The target is a DUF6894 domain-containing protein from an unclassified Rhizobium, and the sequence used here may be just one domain of it. Its binding site combines a helical face with neighboring strands and loops. The binder is a nanobody, numbered sequentially like the target rather than by an antibody scheme.

Target: MHGASMPLFFFNLRRQERHEIDHEGIAFDTLEDAREDAVNSLREIVADELRAGRSVDLTAIEIADNRGEIVAVVTIEEAVLKPLSEGAA

Starting nanobody: QVQLQESGGGLVQAGGSLRLSCAASERTISDYNVGWFRQGPGKEREFAAAISWSGVTTYYADSVKGRFTISRDNDKNTVYLQMNSLKPDDTAVYYCAARDYISAARLKRESGALYWGQGTQVTVSS

The two are predicted to dock like this:
Amino acid sequence: MHGASMPLFFFNLRRQERHEIDHEGIAFDTLEDAREDAVNSLREIVADELRAGRSVDLTAIEIADNRGEIVAVVTIEEAVLKPLSEGAA
Amino acid sequence: QVQLQESGGGLVQAGGSLRLSCAASERTISDYNVGWFRQGPGKEREFAAAISWSGVTTYYADSVKGRFTISRDNDKNTVYLQMNSLKPDDTAVYYCAARDYISAARLKRESGALYWGQGTQVTVSS
């Protein structure tokens, strides 16, 4: 029993034509912390692909727990597209 | 899969500068988010800086902001840590670390690193 261990969360990348599974995971104290990190990670990934001149086909990050259950989904629509469209209003 | 080798460590006087290098082999560094961690005498290994694979996003620990700059040169298959205004408290073994996928933000935590170099010693004398 490890009283200080934190639960693992797995960030699977949903792309238009494929699904990339996170086999390693990373520990967070809570799902809320994991979701915040996933939003930032999604934005960082999009920024890197744009900077590299690549088409962006990432559509979501699916957050799974250690049982493989999807416990949250962060979409490009909510993290990137909605803020951009609101600025254009 | 990627193998990392640090270099550029050494002895430097307080207030001085040093540039560390992290060279990749077996794989191109351009596929990896890269970070630097350090472990001072009697301390836990701690995050110092990270850079995303394209170089567009960087992160710094508060203790090094404004003094350290992480950068990458994918043509030379290398990531750099420029360390300026060095203090005795910067004395540590500096480790290069990398991870593919997800983000450089994960390298703010030791547990987010998948691949590690062997470390290079930096000693800052007063």

The target's helical face carries D37, N40, S41, E44 and D48. Beside it lie the hydrophobic strand residues F11 and L13 and a loop containing D22, E24, I26, A27 and F28. Initially, the nanobody's CDR2 loop sits around E44 and D48, while CDR3 reaches from the helix to the strand and loop. Nothing here is measured in a laboratory: all structures and outcomes are computed.

The first variant is R106->I, in CDR3, and the complex is predicted to form more readily. Arginine makes a salt bridge with the target's D22 and touches I26, whereas isoleucine lies against both F11 and I26. Covering these nonpolar residues is probably worth more than the ion pair. Meanwhile, the binder's R99 takes over D22, and its R109 pairs with D37. This becomes the working design.

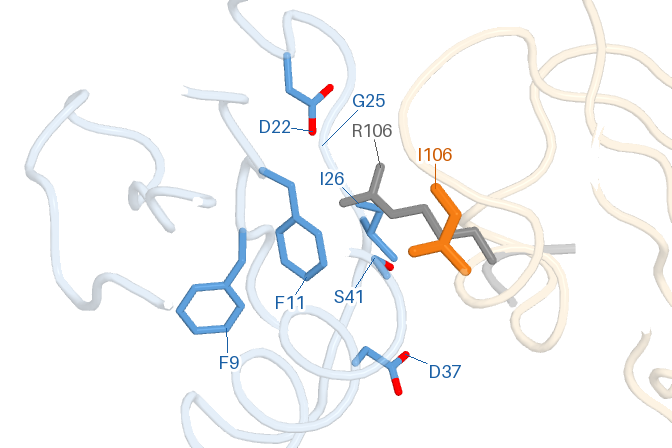
R106->I near the target's F11, D22 and I26, with the old side chain gray, the new one orange and target residues blue. Only one of the repeated predictions is pictured each time, with dashes for its possible hydrogen bonds; the discussion ignores those that don't recur across predictions.

R99->L/Y101->F/S111->Q, all in CDR3, likely diminishes binding greatly, according to the model. The original residues supply the salt bridge to D22 and hydrogen bonds to the target's backbone at F11, L13, E20 and A27. The variant cannot be placed reliably, so its new contacts are unknown, and it is discarded.

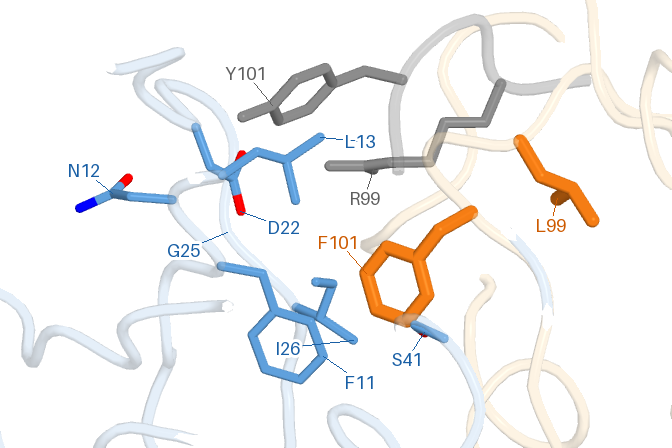
Y101->F and R99->L, overlaid on the earlier pose, with the target's F11, L13 and D22.

Introducing I102->L/A105->H into CDR3 is predicted to raise binding. Leucine reaches the target's L13 as well as F11. Histidine keeps alanine's contact with N40 and backbone hydrogen bond to E44, and extends to D37. Either gain in coverage could explain the result, which comes despite R99 losing its salt bridge. Both replacements enter the working design.

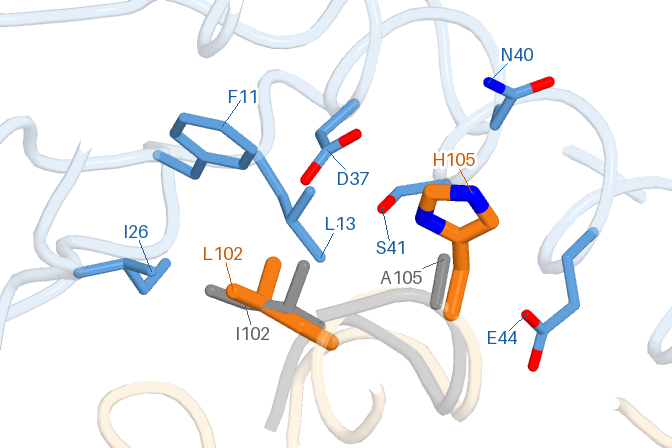
I102->L and A105->H with the target's F11, L13, D37 and N40.

With Y101->L/H105->A/I106->R, the binder is expected to bind far less tightly. Leucine loses tyrosine's hold on the target, alanine gives up D37 and N40, and arginine trades F11 for salt bridges to D22 and E24. The pose shifts, and the new ion pairs apparently cannot cover the combined losses. The working design stands.

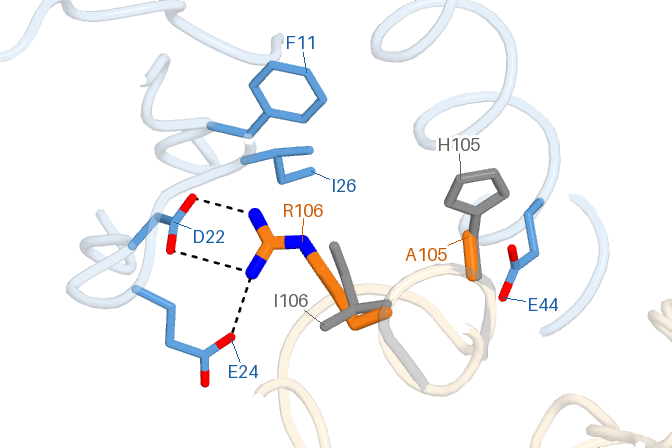
I106->R and H105->A, with the old binder overlaid on the new pose, near the target's F11, D22, E24 and E44.

For Y101->F alone, the predicted effect on binding is about nil. Removing the hydroxyl removes the hydrogen bonds to the target's backbone, but the ring still rests on L13, E20 and D22 and adds I21. Those bonds seem dispensable, which casts suspicion on R99->L or S111->Q in the second variant. Tyrosine stays for now.

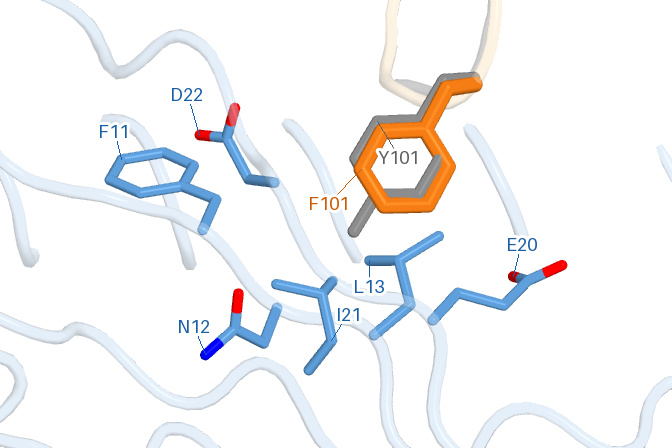
Y101->F with the target's L13, E20, I21 and D22.

Upon V34->M/G55->D/Y101->R, one replacement in each CDR, the complex is predicted to form about as readily. Positions 34 and 55 make no lasting target contact before or after, and arginine only grazes E20. Even the ring at 101 thus appears optional. The variant is not adopted.

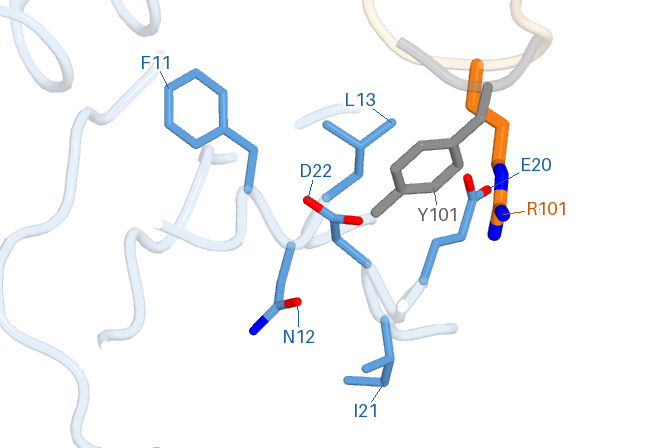
Y101->R with the target's L13, E20 and D22.

The model suggests that R109->W/G112->V, in CDR3, sharply diminishes binding. R109 bonds to the backbone of the target's A27, lies against F28 and pairs with D37, while G112 just brushes I26. Neither new residue holds a contact, and the binder docks differently. Losing arginine's combination of reach and charge is a plausible cause, though valine may also crowd the loop. Both are dropped.

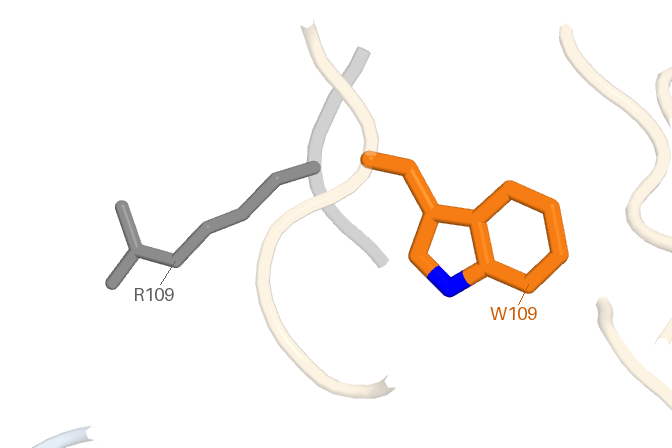
R109->W, with the old binder overlaid on the new pose and no target residue near enough to draw.

Introducing S54->Y/L102->M/S103->N, spanning CDR2 and CDR3, should lower binding steeply, by the prediction. Tyrosine gives up serine's hydrogen bond to the target's D48 and instead leans on D48 and A52. Methionine adds I45, and asparagine adds hydrogen bonds around S41 and E44. These gains do not explain the decline, but the larger side chains may fit poorly against the helix. None is kept.

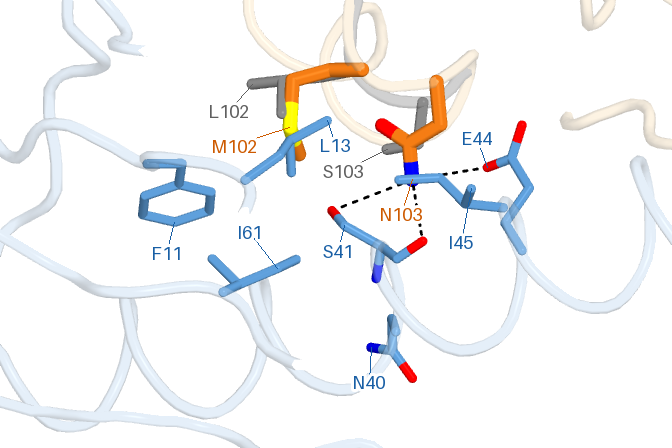
S103->N and L102->M with the target's F11, L13, S41, E44 and I45.

With I106->L, the binder is expected to bind about as tightly. Leucine covers the target's F11 and I26 as isoleucine does, suggesting that nonpolar character matters more here than branching. Isoleucine remains.

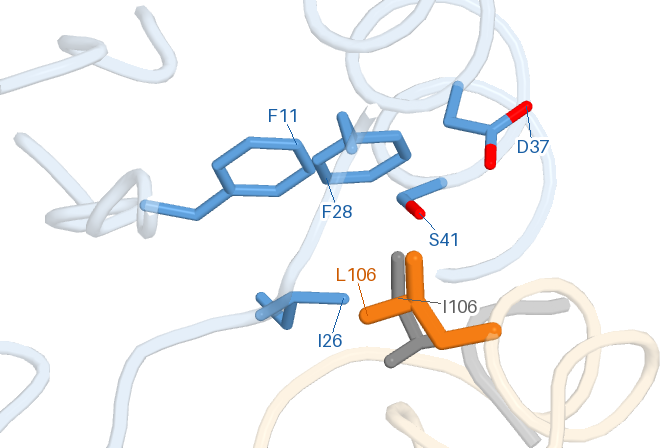
I106->L with the target's F11 and I26.

The computed effect of N33->H/G55->D/Y101->R, again one per CDR, is favorable. Arginine exchanges tyrosine's contacts for a salt bridge to the target's E24. Histidine grazes D48 as well as E44, and aspartate now brushes D48. Nearby, the binder's S54 regains a backbone hydrogen bond to D48 and contact with R51. Since G55->D/Y101->R was neutral alongside V34->M, histidine may make the difference, but it is not tested alone. All three join the working design.

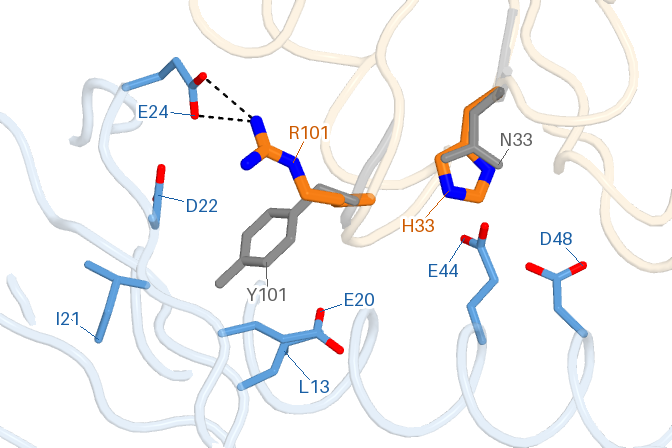
Y101->R and N33->H with the target's E24, E44 and D48.

Upon H33->N/H105->G/I106->R, the modelled complex forms far less readily. Asparagine loses histidine's light touch on the helix, and glycine keeps only the backbone bond to the target's E44. Arginine leaves F11 and pairs with D37, and the bridge from R101 to E24 disappears. Reduced coverage may again outweigh a new ion pair, and the variant is set aside.

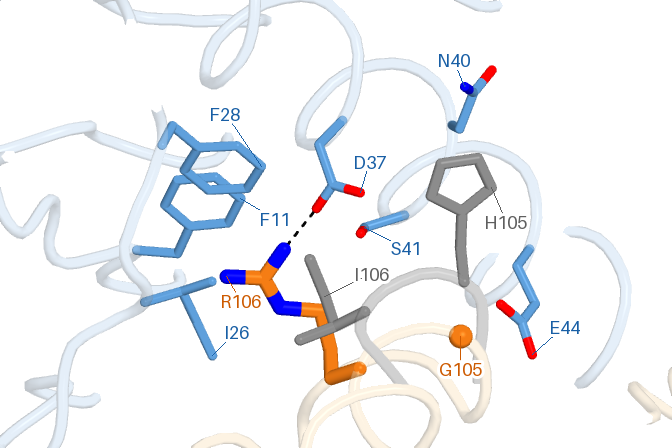
I106->R and H105->G with the target's F11, I26, D37 and N40.

From what the model says, L114->Y, late in CDR3, likely weakens binding severely. Both residues rest against the target's E24, so the contacts leave this result unexplained. Leucine is retained.

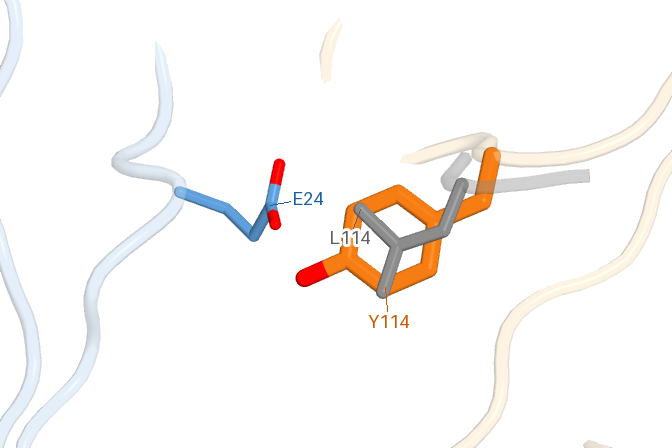
L114->Y with the target's E24.

Introducing S54->E/L102->M is predicted to lower binding drastically, and no dependable pose emerges. Serine bonds to the target's D48 through both backbone and side chain, and leucine covers F11 and L13. Glutamate would bring extra bulk and a like charge close to D48, but methionine's share is unknown. The working design is unchanged.

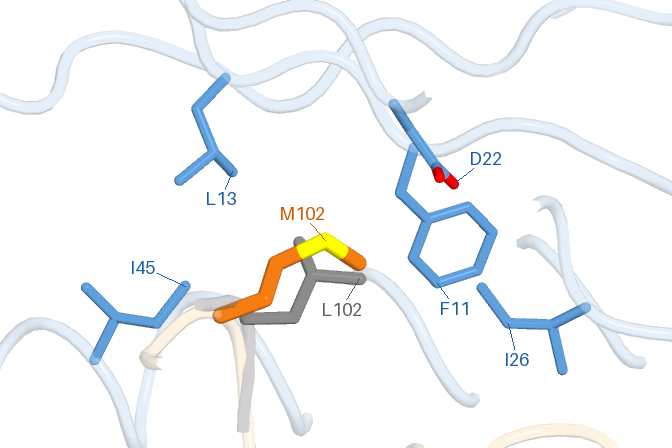
L102->M, overlaid on the earlier pose, with the target's F11, L13 and I45.

With R101->N/S103->Y, the binder is expected to bind much less tightly. Asparagine loses the bridge to the target's E24. Tyrosine abandons serine's hydrogen bond to S41 and spreads over F11, I26, S41 and I45, while the binder's I106 loses F11 and R109 loses D37. The ring may be displacing useful neighbors. Neither replacement is kept.

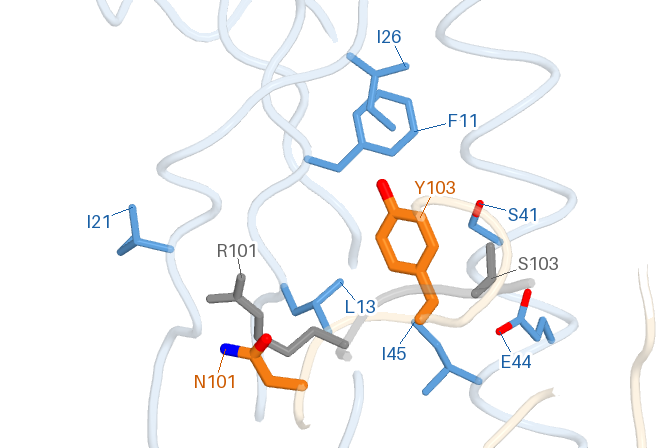
S103->Y and R101->N with the target's F11, I26, S41 and I45.

For I106->R alone, the predicted effect is unfavorable. Arginine gains salt bridges to the target's D22 and E24 but leaves F11, and the binder's R109 and S111 lose D37 and A27, respectively. This mirrors the first variant: even among acidic residues, the position seems better suited to a nonpolar side chain. Isoleucine stays.

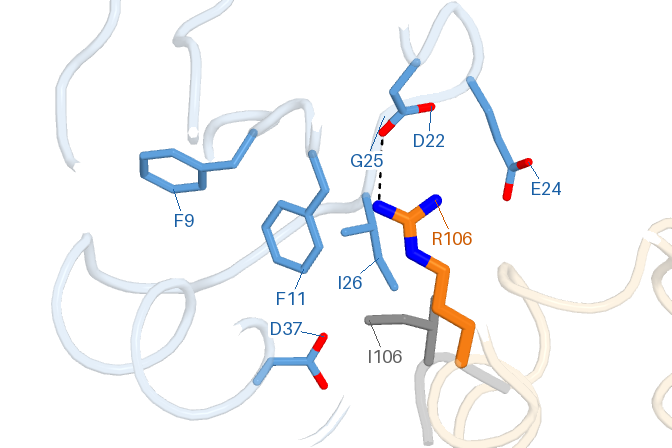
I106->R with the target's F11, D22, E24 and I26.

Upon S54->K/Y59->K/S111->L, the complex is predicted to form far less readily, with no trustworthy pose. The replacements remove side chains from positions that hydrogen-bond to the target's D48, E44 and A27 backbone, respectively. Added positive charge apparently cannot make up for them, although blame cannot be divided. The variant is rejected.

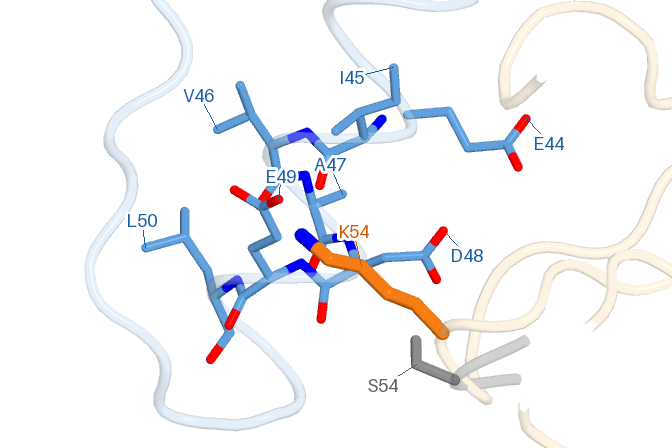
S54->K, overlaid on the earlier pose, with the target's E44, A47 and D48.

The model indicates that S52->R, in CDR2, likely diminishes binding greatly. Serine touches the target's E44 and hydrogen-bonds to D48, and arginine forms salt bridges with both. However, the binder's W53 loses A52 and R54, and S54 loses its backbone bond. The long side chain probably pushes CDR2 off the helix, so serine remains.

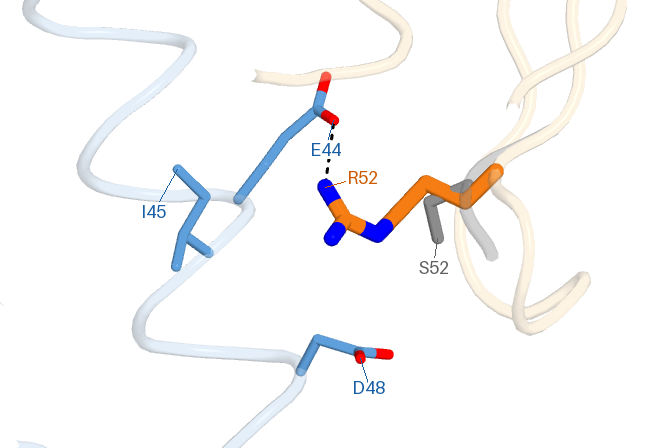
S52->R with the target's E44 and D48.

Introducing L102->F should leave predicted binding about where it is. The ring keeps the target's F11 and L13 and adds S41, I45 and I61, but the binder's I106 loses F11 and R109 loses D37. Gains and losses seem to cancel, and leucine stays.

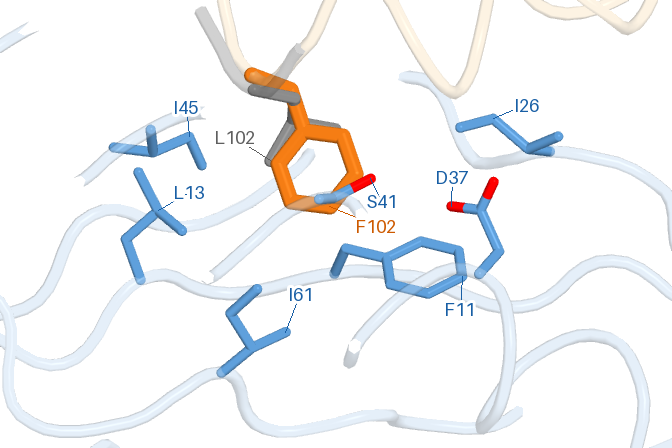
L102->F with the target's F11, L13, I45 and I61.

With S54->T/R101->E/L102->F, the binder is expected to bind far less tightly. Threonine keeps a hydrogen bond to the target's D48 but loses the backbone bond and R51. Glutamate gives up the bridge to E24 and sits near the like-charged E20. Phenylalanine again covers F11 and L13 and is neutral alone, so the other two replacements are the likelier causes. The variant is discarded.

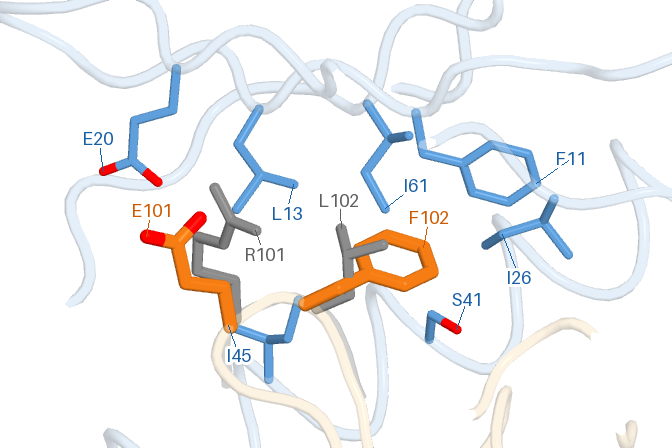
L102->F and R101->E with the target's F11, L13, E20 and I61.

The best design overall carries N33->H/G55->D/Y101->R/I102->L/A105->H/R106->I. It is predicted to bind far better than the starting nanobody, and its interface is modelled with confidence.

Final nanobody: QVQLQESGGGLVQAGGSLRLSCAASERTISDYHVGWFRQGPGKEREFAAAISWSDVTTYYADSVKGRFTISRDNDKNTVYLQMNSLKPDDTAVYYCAARDRLSAHILKRESGALYWGQGTQVTVSS

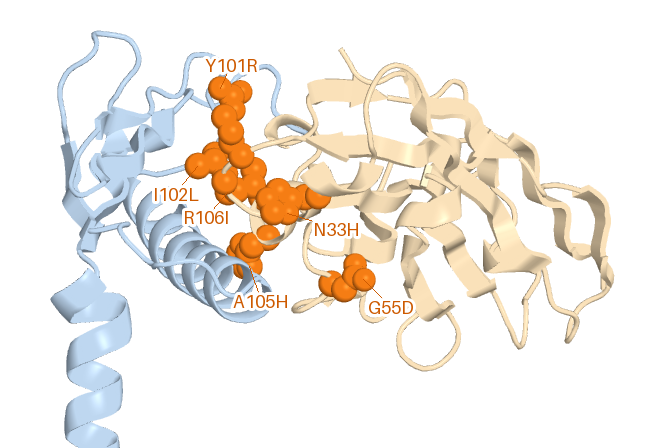
The final complex, with the target pale blue, the binder pale orange and the side chains that differ from the start as orange spheres.

Against this target, the predictions favor nonpolar cover for F11, L13 and I26, supplied by leucine or phenylalanine at binder position 102 and isoleucine or leucine at 106. Along the helix they favor small hydrogen-bonding residues, with S52 and S54 at the target's D48 and S103 at S41, while the binder's Y59 and the backbone at 104 and 105 hold E44. The best design also has R109 reaching D37 and the target's loop, S111 bonding to A27, and R101 pairing with E24, though position 101 tolerates aromatic residues too. H33, D55 and H105 are supported only in combination.

The predictions argue against arginine at binder position 52 or 106 and tyrosine at 114. Less certainly, since these replacements come in groups, they disfavor anything larger than serine at 54, 103 or 111, an acid at 101, and the loss of R109. On this acidic surface, a new salt bridge seems to help only if the surrounding fit survives.